Student: The target is a cupin domain-containing protein from Acidobacteriota, and the binder is a 91-residue minibinder.

Target sequence: MKRRHLALLFAALQARAQSPALPSKTYKYEELPVRPSGNGQNKSRPVLDGKTHTGFRVEMHETELGAGLAPHPPHKHVHEEMVIVNEGTLEVTIGTAVSTLGAGSVAYIESNIEHGWRNTGKTRARYYVLTLRG

Starting design: SWPKELKKTLKLAYNDVMDVATDKKDAKMAMKKYKKAMKAVQKMIKNGPTQDPINYFFDLLEDAVASFAFIIDKWEKELAENGGKPPKKNQ

Predicted starting complex, target first:
Amino acid sequence: MKRRHLALLFAALQARAQSPALPSKTYKYEELPVRPSGNGQNKSRPVLDGKTHTGFRVEMHETELGAGLAPHPPHKHVHEEMVIVNEGTLEVTIGTAVSTLGAGSVAYIESNIEHGWRNTGKTRARYYVLTLRG
Amino acid sequence: SWPKELKKTLKLAYNDVMDVATDKKDAKMAMKKYKKAMKAVQKMIKNGPTQDPINYFFDLLEDAVASFAFIIDKWEKELAENGGKPPKKNQ
Repeated sequence: MKRRHLALLFAALQARAQSPALPSKTYKYEELPVRPSGNGQNKSRPVLDGKTHTGFRVEMHETELGAGLAPHPPHKHVHEEMVIVNEGTLEVTIGTAVSTLGAGSVAYIESNIEHGWRNTGKTRARYYVLTLRG
Repeated sequence: SWPKELKKTLKLAYNDVMDVATDKKDAKMAMKKYKKAMKAVQKMIKNGPTQDPINYFFDLLEDAVASFAFIIDKWEKELAENGGKPPKKNQ
């Protein structure tokens, strides 16, 4: 069957789309799990991933990004995103617009708009990513 | 181990798609999406699956699967219309 392997990939996408209901709770920074990259230059701190009580899917994590690095190449996707900078410098490109964001700054990215970011500073950058998946 | 399993399945699905693709533009799009997703999963296997690379890979996988599904759906329709016999590829 030419569809067998495609069906397995689709099942993986469906399993990832499963979202438990989110409770009302607090997330203390020092209690968040930390997942470093294999080379130690980057870290992620998952915060939450699930559905609000109204059924809207959200995922949130913090990224710690080493100087000069990007987490991946620029891309686009159907879900919306927000970036909230906690520390350091992040150069954000949305379409053709380029902005340099410091701590306290926010970016919002619409559905299907090409975007990317890089730490153009000399120290680590820490920022939240909030994905709005509907 | 899940990234290695998805890498293997992605490659096998791509091979199935390229075996039956009849339109050059469709095939080129599927190849482009496949290469991006494959590069992402290979890098994630090497560096460890942190959250941004995970999200990035699955976004690319979704794009690739949509392109693959379009080709397989077309082939299955043409197969049904051709009495269960494969259509000829573009010449």

How does this design sit on the target?

Tutor: All structures and binding effects here are predicted by computation, not measured in a laboratory. Binder helices 1 and 3 lie against the target's N-terminal helix, with binder Leu61 and Val65 covering target Leu9 and Leu13. The start of helix 3 reaches the cupin body, where binder Asp52 hydrogen-bonds to target His61 and Thr63, and binder Tyr56 rests against a histidine-rich loop.

Student: The first trial combines D52S, Y56N, E62V and I72Y. What happens?

Tutor: Computed binding goes down sharply. Ser52 loses the hydrogen bonds to target His61 and Thr63, Asn56 leaves target His72, Pro73 and His75, and the binder shifts. Val62 still meets target Leu13, and Tyr72 adds a hydrogen bond to the backbone of target Lys2. The lost hold on the cupin body probably outweighs that gain.

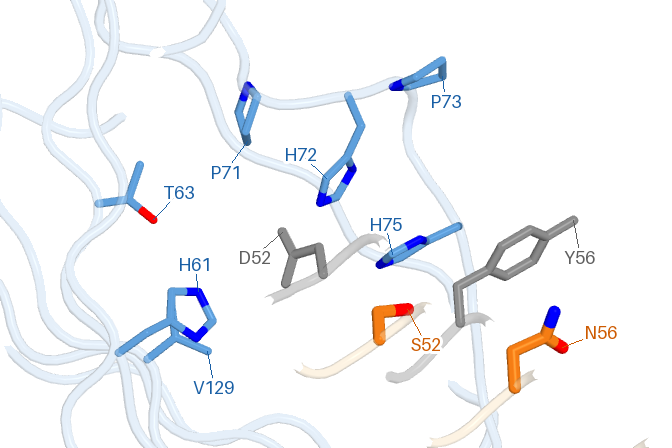
D52S and Y56N, with old side chains gray, new ones orange, and target residues including His61, Thr63 and His72 blue. Only one of the repeated predictions is pictured each time, with dashes for its possible hydrogen bonds; the description keeps to bonds found in a majority of the models.

Student: What about G48L, F58K and A69I?

Tutor: Predicted binding is much weaker, and the binder cannot be placed reliably. Phe58 lies against target Arg16 in the starting design, so a lysine there might be repelled. The other two changes add bulk near target Gly38 and Leu6, and could also contribute.

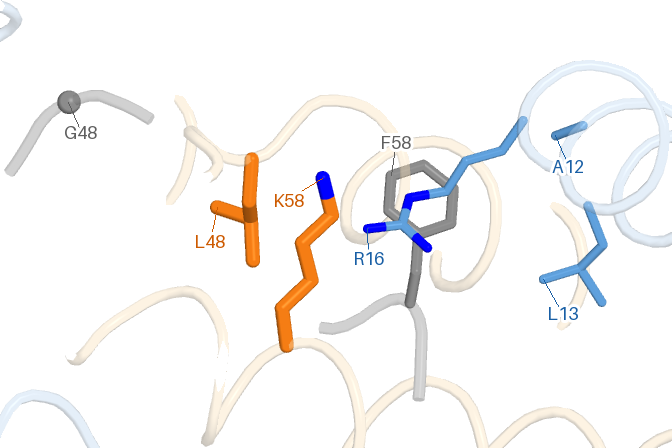
F58K and G48L laid onto the earlier pose, with target Ala12, Leu13 and Arg16.

Student: And E62F alone?

Tutor: It ranks far worse. Glu62 contacts target Leu13, while the phenylalanine also reaches target Phe10 and Ala17. But the binder moves, and its Asn47 loses a backbone hydrogen bond to target Gly38. The ring seems to gain local contact at the expense of the overall fit.

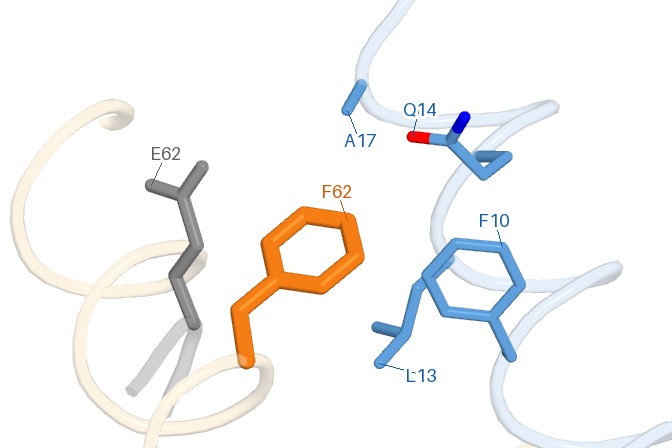
E62F beside target Phe10, Leu13, Gln14 and Ala17.

Student: How do L12M, Y56K and F68Q fare?

Tutor: They are predicted to impair binding severely, leaving no dependable placement. The original residues meet target His5, the His72 loop and Leu6, respectively. Trading two aromatic rings for flexible polar side chains plausibly weakens both regions of the interface.

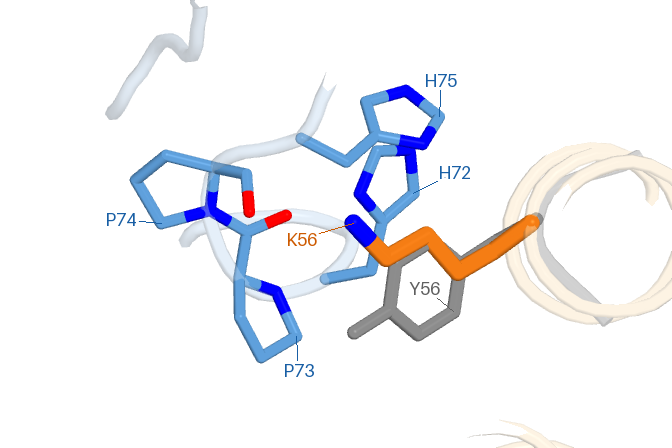
Y56K laid onto the earlier pose, with target His72, Pro73, Pro74 and His75.

Student: What comes of L10E, Q51D and L61Q?

Tutor: Computed binding falls steeply, and the binder's position becomes uncertain. Both original leucines touch target Leu9, a greasy surface that should suit polar replacements poorly. Aspartate is also shorter than Gln51, which reaches target His61, but the effects cannot be separated.

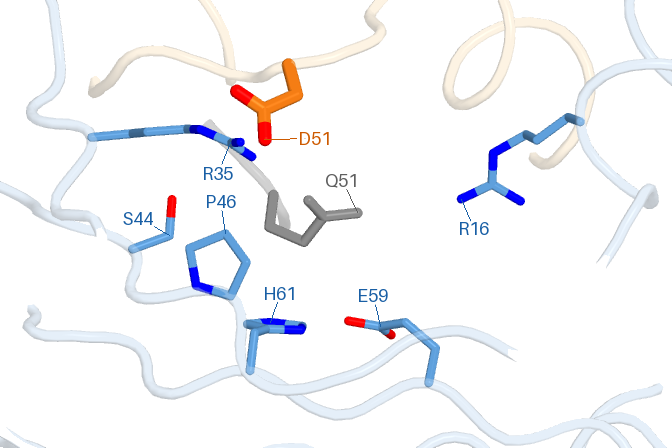
Q51D laid onto the earlier pose, near target Arg35, Ser44, Glu59 and His61.

Student: What does Y56E do by itself?

Tutor: The modelled interface deteriorates badly. Glutamate keeps none of the tyrosine's steady contacts with target His72, Pro73 and His75, and the binder's hydrogen bonds to target Gly38 and Ser44 disappear too. This isolates position 56, and suggests that a broad ring against histidine and proline helps seat the whole region.

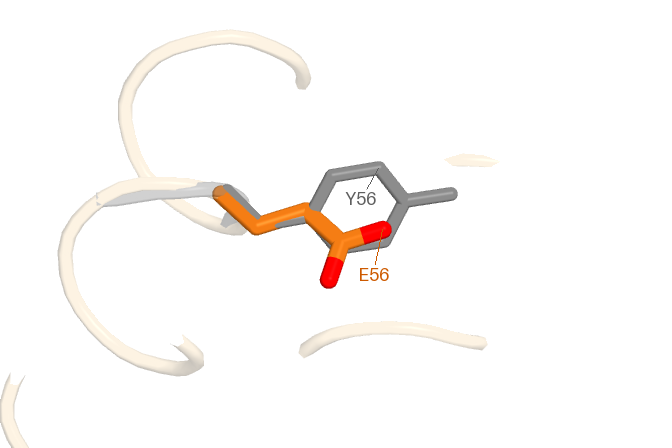
Y56E, with the old binder laid onto the new pose and no target residue near enough to draw.

Student: And E76W?

Tutor: Predicted binding is stronger, and this variant replaces the starting design as the current lead. The salt bridge from Glu76 to target Arg3 gives way to tryptophan lying against that arginine, a pairing that aromatic rings often favor. Far away, binder Thr50 moves from target Arg35 to Ser37, so the gain may not be purely local.

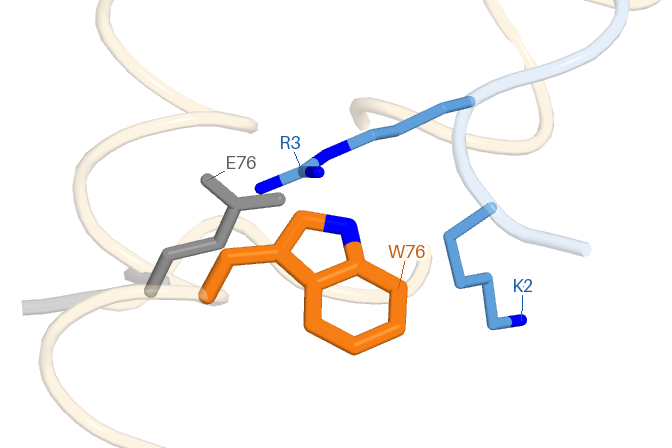
E76W beside target Lys2 and Arg3.

Student: On that background, what about N47D, P49A, D73N and W76D?

Tutor: Computed binding goes up, and all four are carried forward. Asp76 forms a salt bridge with target Arg3, and Asn73 adds a hydrogen bond to it. Asp47 keeps the backbone bond to target Gly38, while Ala49 grazes target Arg35. Two polar partners may serve Arg3 better than one ring, though no change is tested alone.

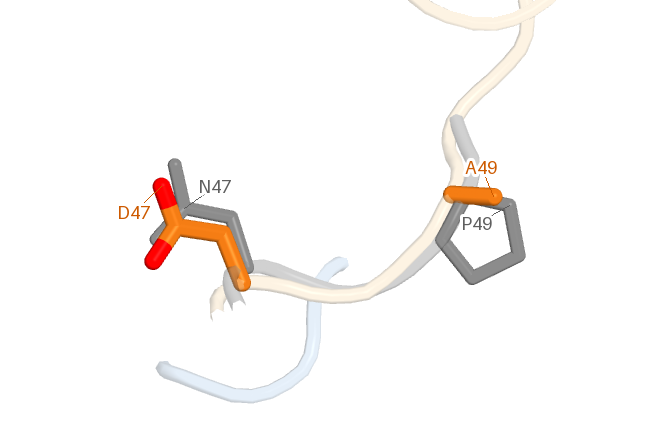
N47D and P49A, with no target residue near enough to draw.

Student: What follows from D47E?

Tutor: Predicted binding is about the same, so the current lead keeps Asp47. The hydrogen bond to target Gly38 joins backbone to backbone, which probably explains why asparagine, aspartate and glutamate all support it.

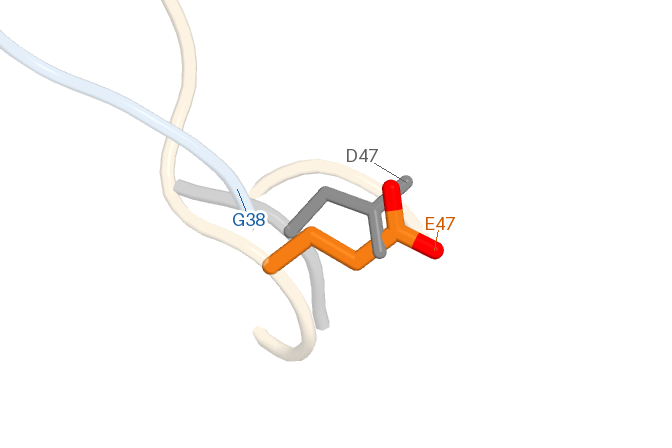
D47E beside target Gly38.

Student: How about T9W, L12T, D59Q and F68M?

Tutor: That trial ranks much worse, with no trustworthy arrangement of the complex. Tryptophan may be too large for Thr9's place among target His5, Leu8 and Leu9. D59Q removes the charge that pairs with target Arg133, and the other changes alter side chains lying on the target helix. Any of them could matter.

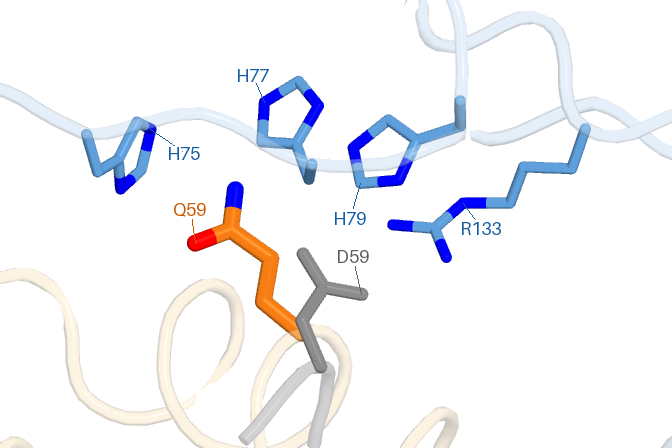
D59Q with target His75, His77, His79 and Arg133.

Student: And D47A, Q51G, E62Q and N73F?

Tutor: Together they are predicted to impair binding greatly. Ala47 loses the bond to target Gly38, and Phe73 the bond to target Arg3. Gln51's links to target Arg35, Ser44 and His61 shrink to a faint touch on Ser44, and Gln62 only skims target Leu13. Glycine might also loosen the start of helix 3.

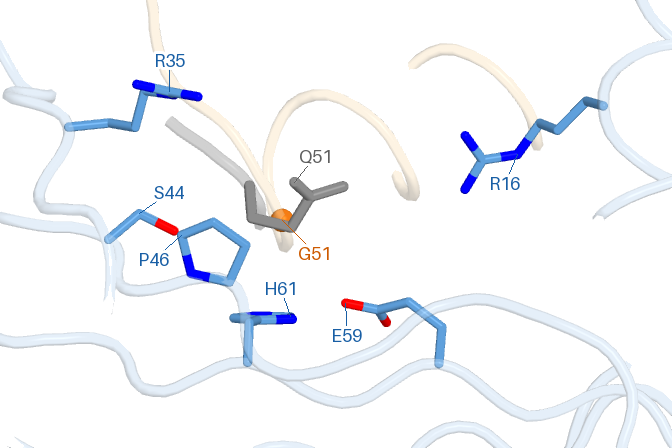
Q51G near target Arg35, Ser44, Pro46 and His61.

Student: What do N15K, P53S and I72V give?

Tutor: The modelled interface improves, making this the current lead. Position 15 has no steady target contact before or after, Ser53 gives up target Pro71, and Val72 keeps target Arg3 but leaves Leu6. Meanwhile, binder Val65 and Ala69 pick up target Phe10. Helix 3 may settle more snugly, but these mixed gains and losses do not clearly explain the result.

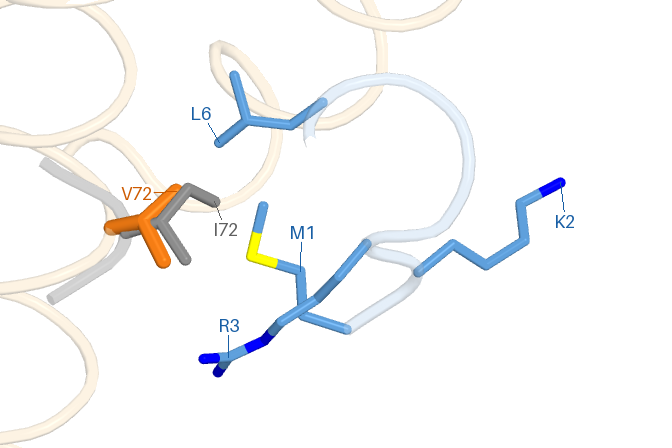
I72V with target Met1, Lys2, Arg3 and Leu6.

Student: What is the effect of L61K?

Tutor: Predicted binding is far weaker. Leu61 nestles against target Leu9 and Leu13, whereas lysine hardly reaches either. The likely cost is putting a charge on a hydrophobic patch, and a new hydrogen bond from binder Asp52 to target Tyr127 does not make up for it.

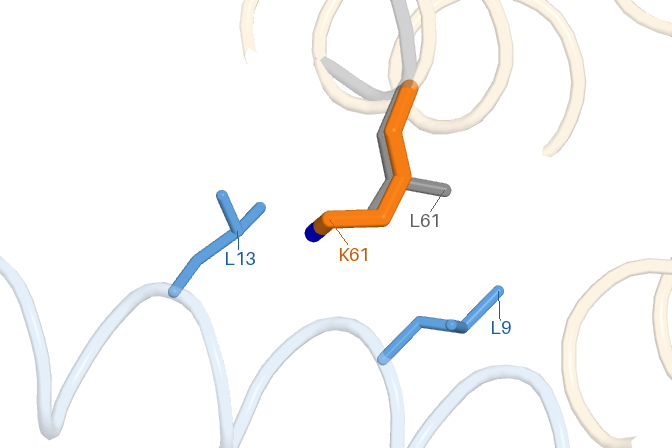
L61K beside target Leu9 and Leu13.

Student: How do N55R, F58I and W75M turn out?

Tutor: Computed binding goes down a long way. Asn55 hydrogen-bonds to both target Arg16 and Glu59, while arginine makes a salt bridge to Glu59 and touches target His79. Ile58 stays against Arg16, and Met75 meets target Met1. Losing the compact two-way link or the ring at 58 may cost more than the salt bridge returns.

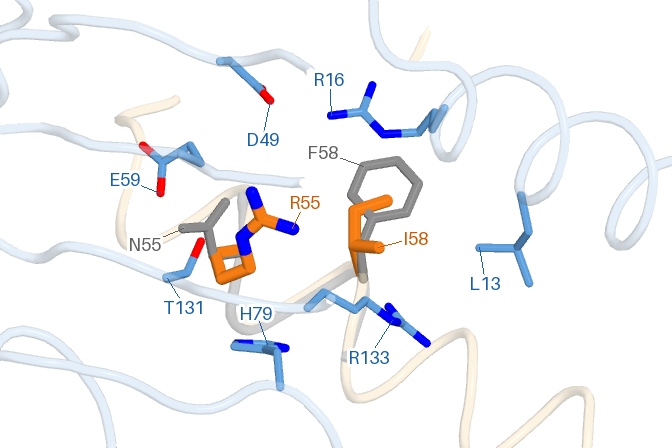
N55R and F58I near target Arg16, Glu59, His79 and Arg133.

Student: And L10F, T50I, I54T and E62D?

Tutor: The modelled interface deteriorates markedly. Binder Phe10 gains firmer contact with target Leu9, but binder Leu61 loses its own. Ile50 meets target Ser44 instead of Ser37, Thr54 stays marginal, and the shorter Asp62 only brushes target Leu13. Poorer coverage of the target's leucines by helix 3 is one possible cause.

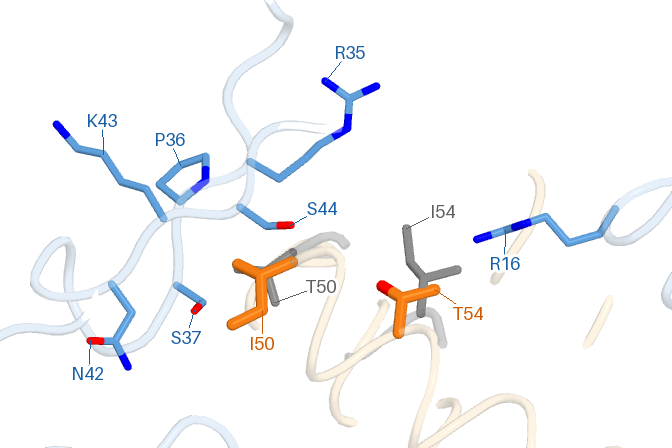
T50I and I54T near target Arg16, Arg35, Ser37 and Ser44.

Student: What about T9S, L10I, F68I and A69N?

Tutor: This variant ranks far worse. Ser9 keeps target Leu9 but loses His5 and Leu8, and Ile68 keeps target Leu6 but loses Leu9. Ile10 does contact Leu9, while Asn69 sets a polar amide against target Phe10. Smaller or more polar side chains probably cover this helix less well.

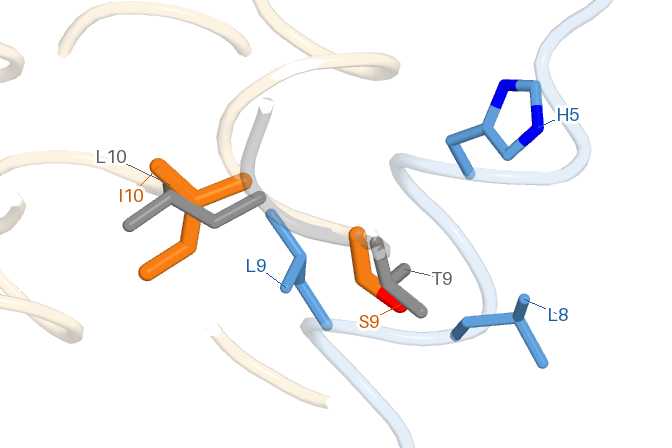
T9S and L10I with target His5, Leu8 and Leu9.

Student: And T9L?

Tutor: Computed binding is essentially unchanged, so Thr9 stays. Leucine meets the same target His5, Leu8 and Leu9, suggesting that the threonine hydroxyl is dispensable when a medium-sized side chain fills the space.

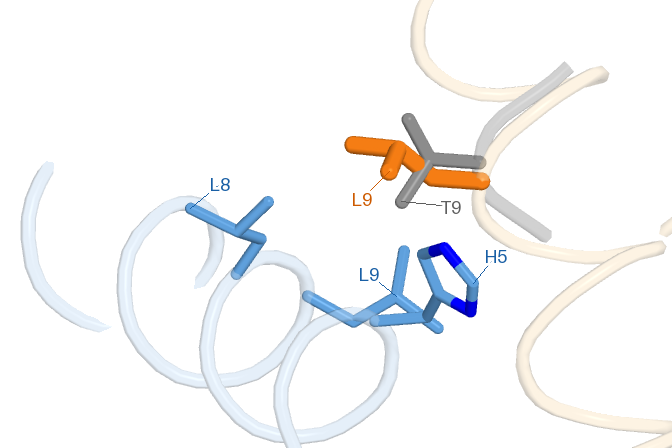
T9L with target His5, Leu8 and Leu9.

Student: Which design is best overall?

Tutor: It is the one carrying N15K, N47D, P49A, P53S, I72V, D73N and E76D, whose predicted binding is far stronger than the starting design's.

Final design: SWPKELKKTLKLAYKDVMDVATDKKDAKMAMKKYKKAMKAVQKMIKDGATQDSINYFFDLLEDAVASFAFIVNKWDKELAENGGKPPKKNQ

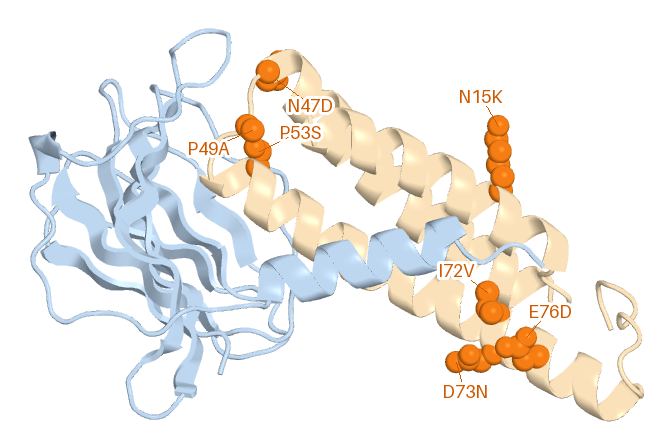
The final complex, with the target pale blue, the binder pale orange, and side chains that differ from the start as orange spheres.

Student: So what does this target want from a binder?

Tutor: The predictions favor holding two regions at once. Along the target's N-terminal helix, they favor hydrophobic cover from binder Leu61, Val65, Phe68 and Ala69, with threonine or leucine at position 9. Near target Arg3, the best design uses an acid at 76.

On the cupin body, they favor binder Tyr56 against the histidine-rich loop, hydrogen bonds from binder Gln51, Asp52 and Asn55, and a backbone bond from position 47 to target Gly38. Single changes support Tyr56 and Leu61 most directly, while the case for the polar trio rests on contacts and combined changes.

The predictions argue against a charged residue at 56, lysine at 61 and a bulky ring at 62, and against extra local contact that pulls the binder away from its other footholds.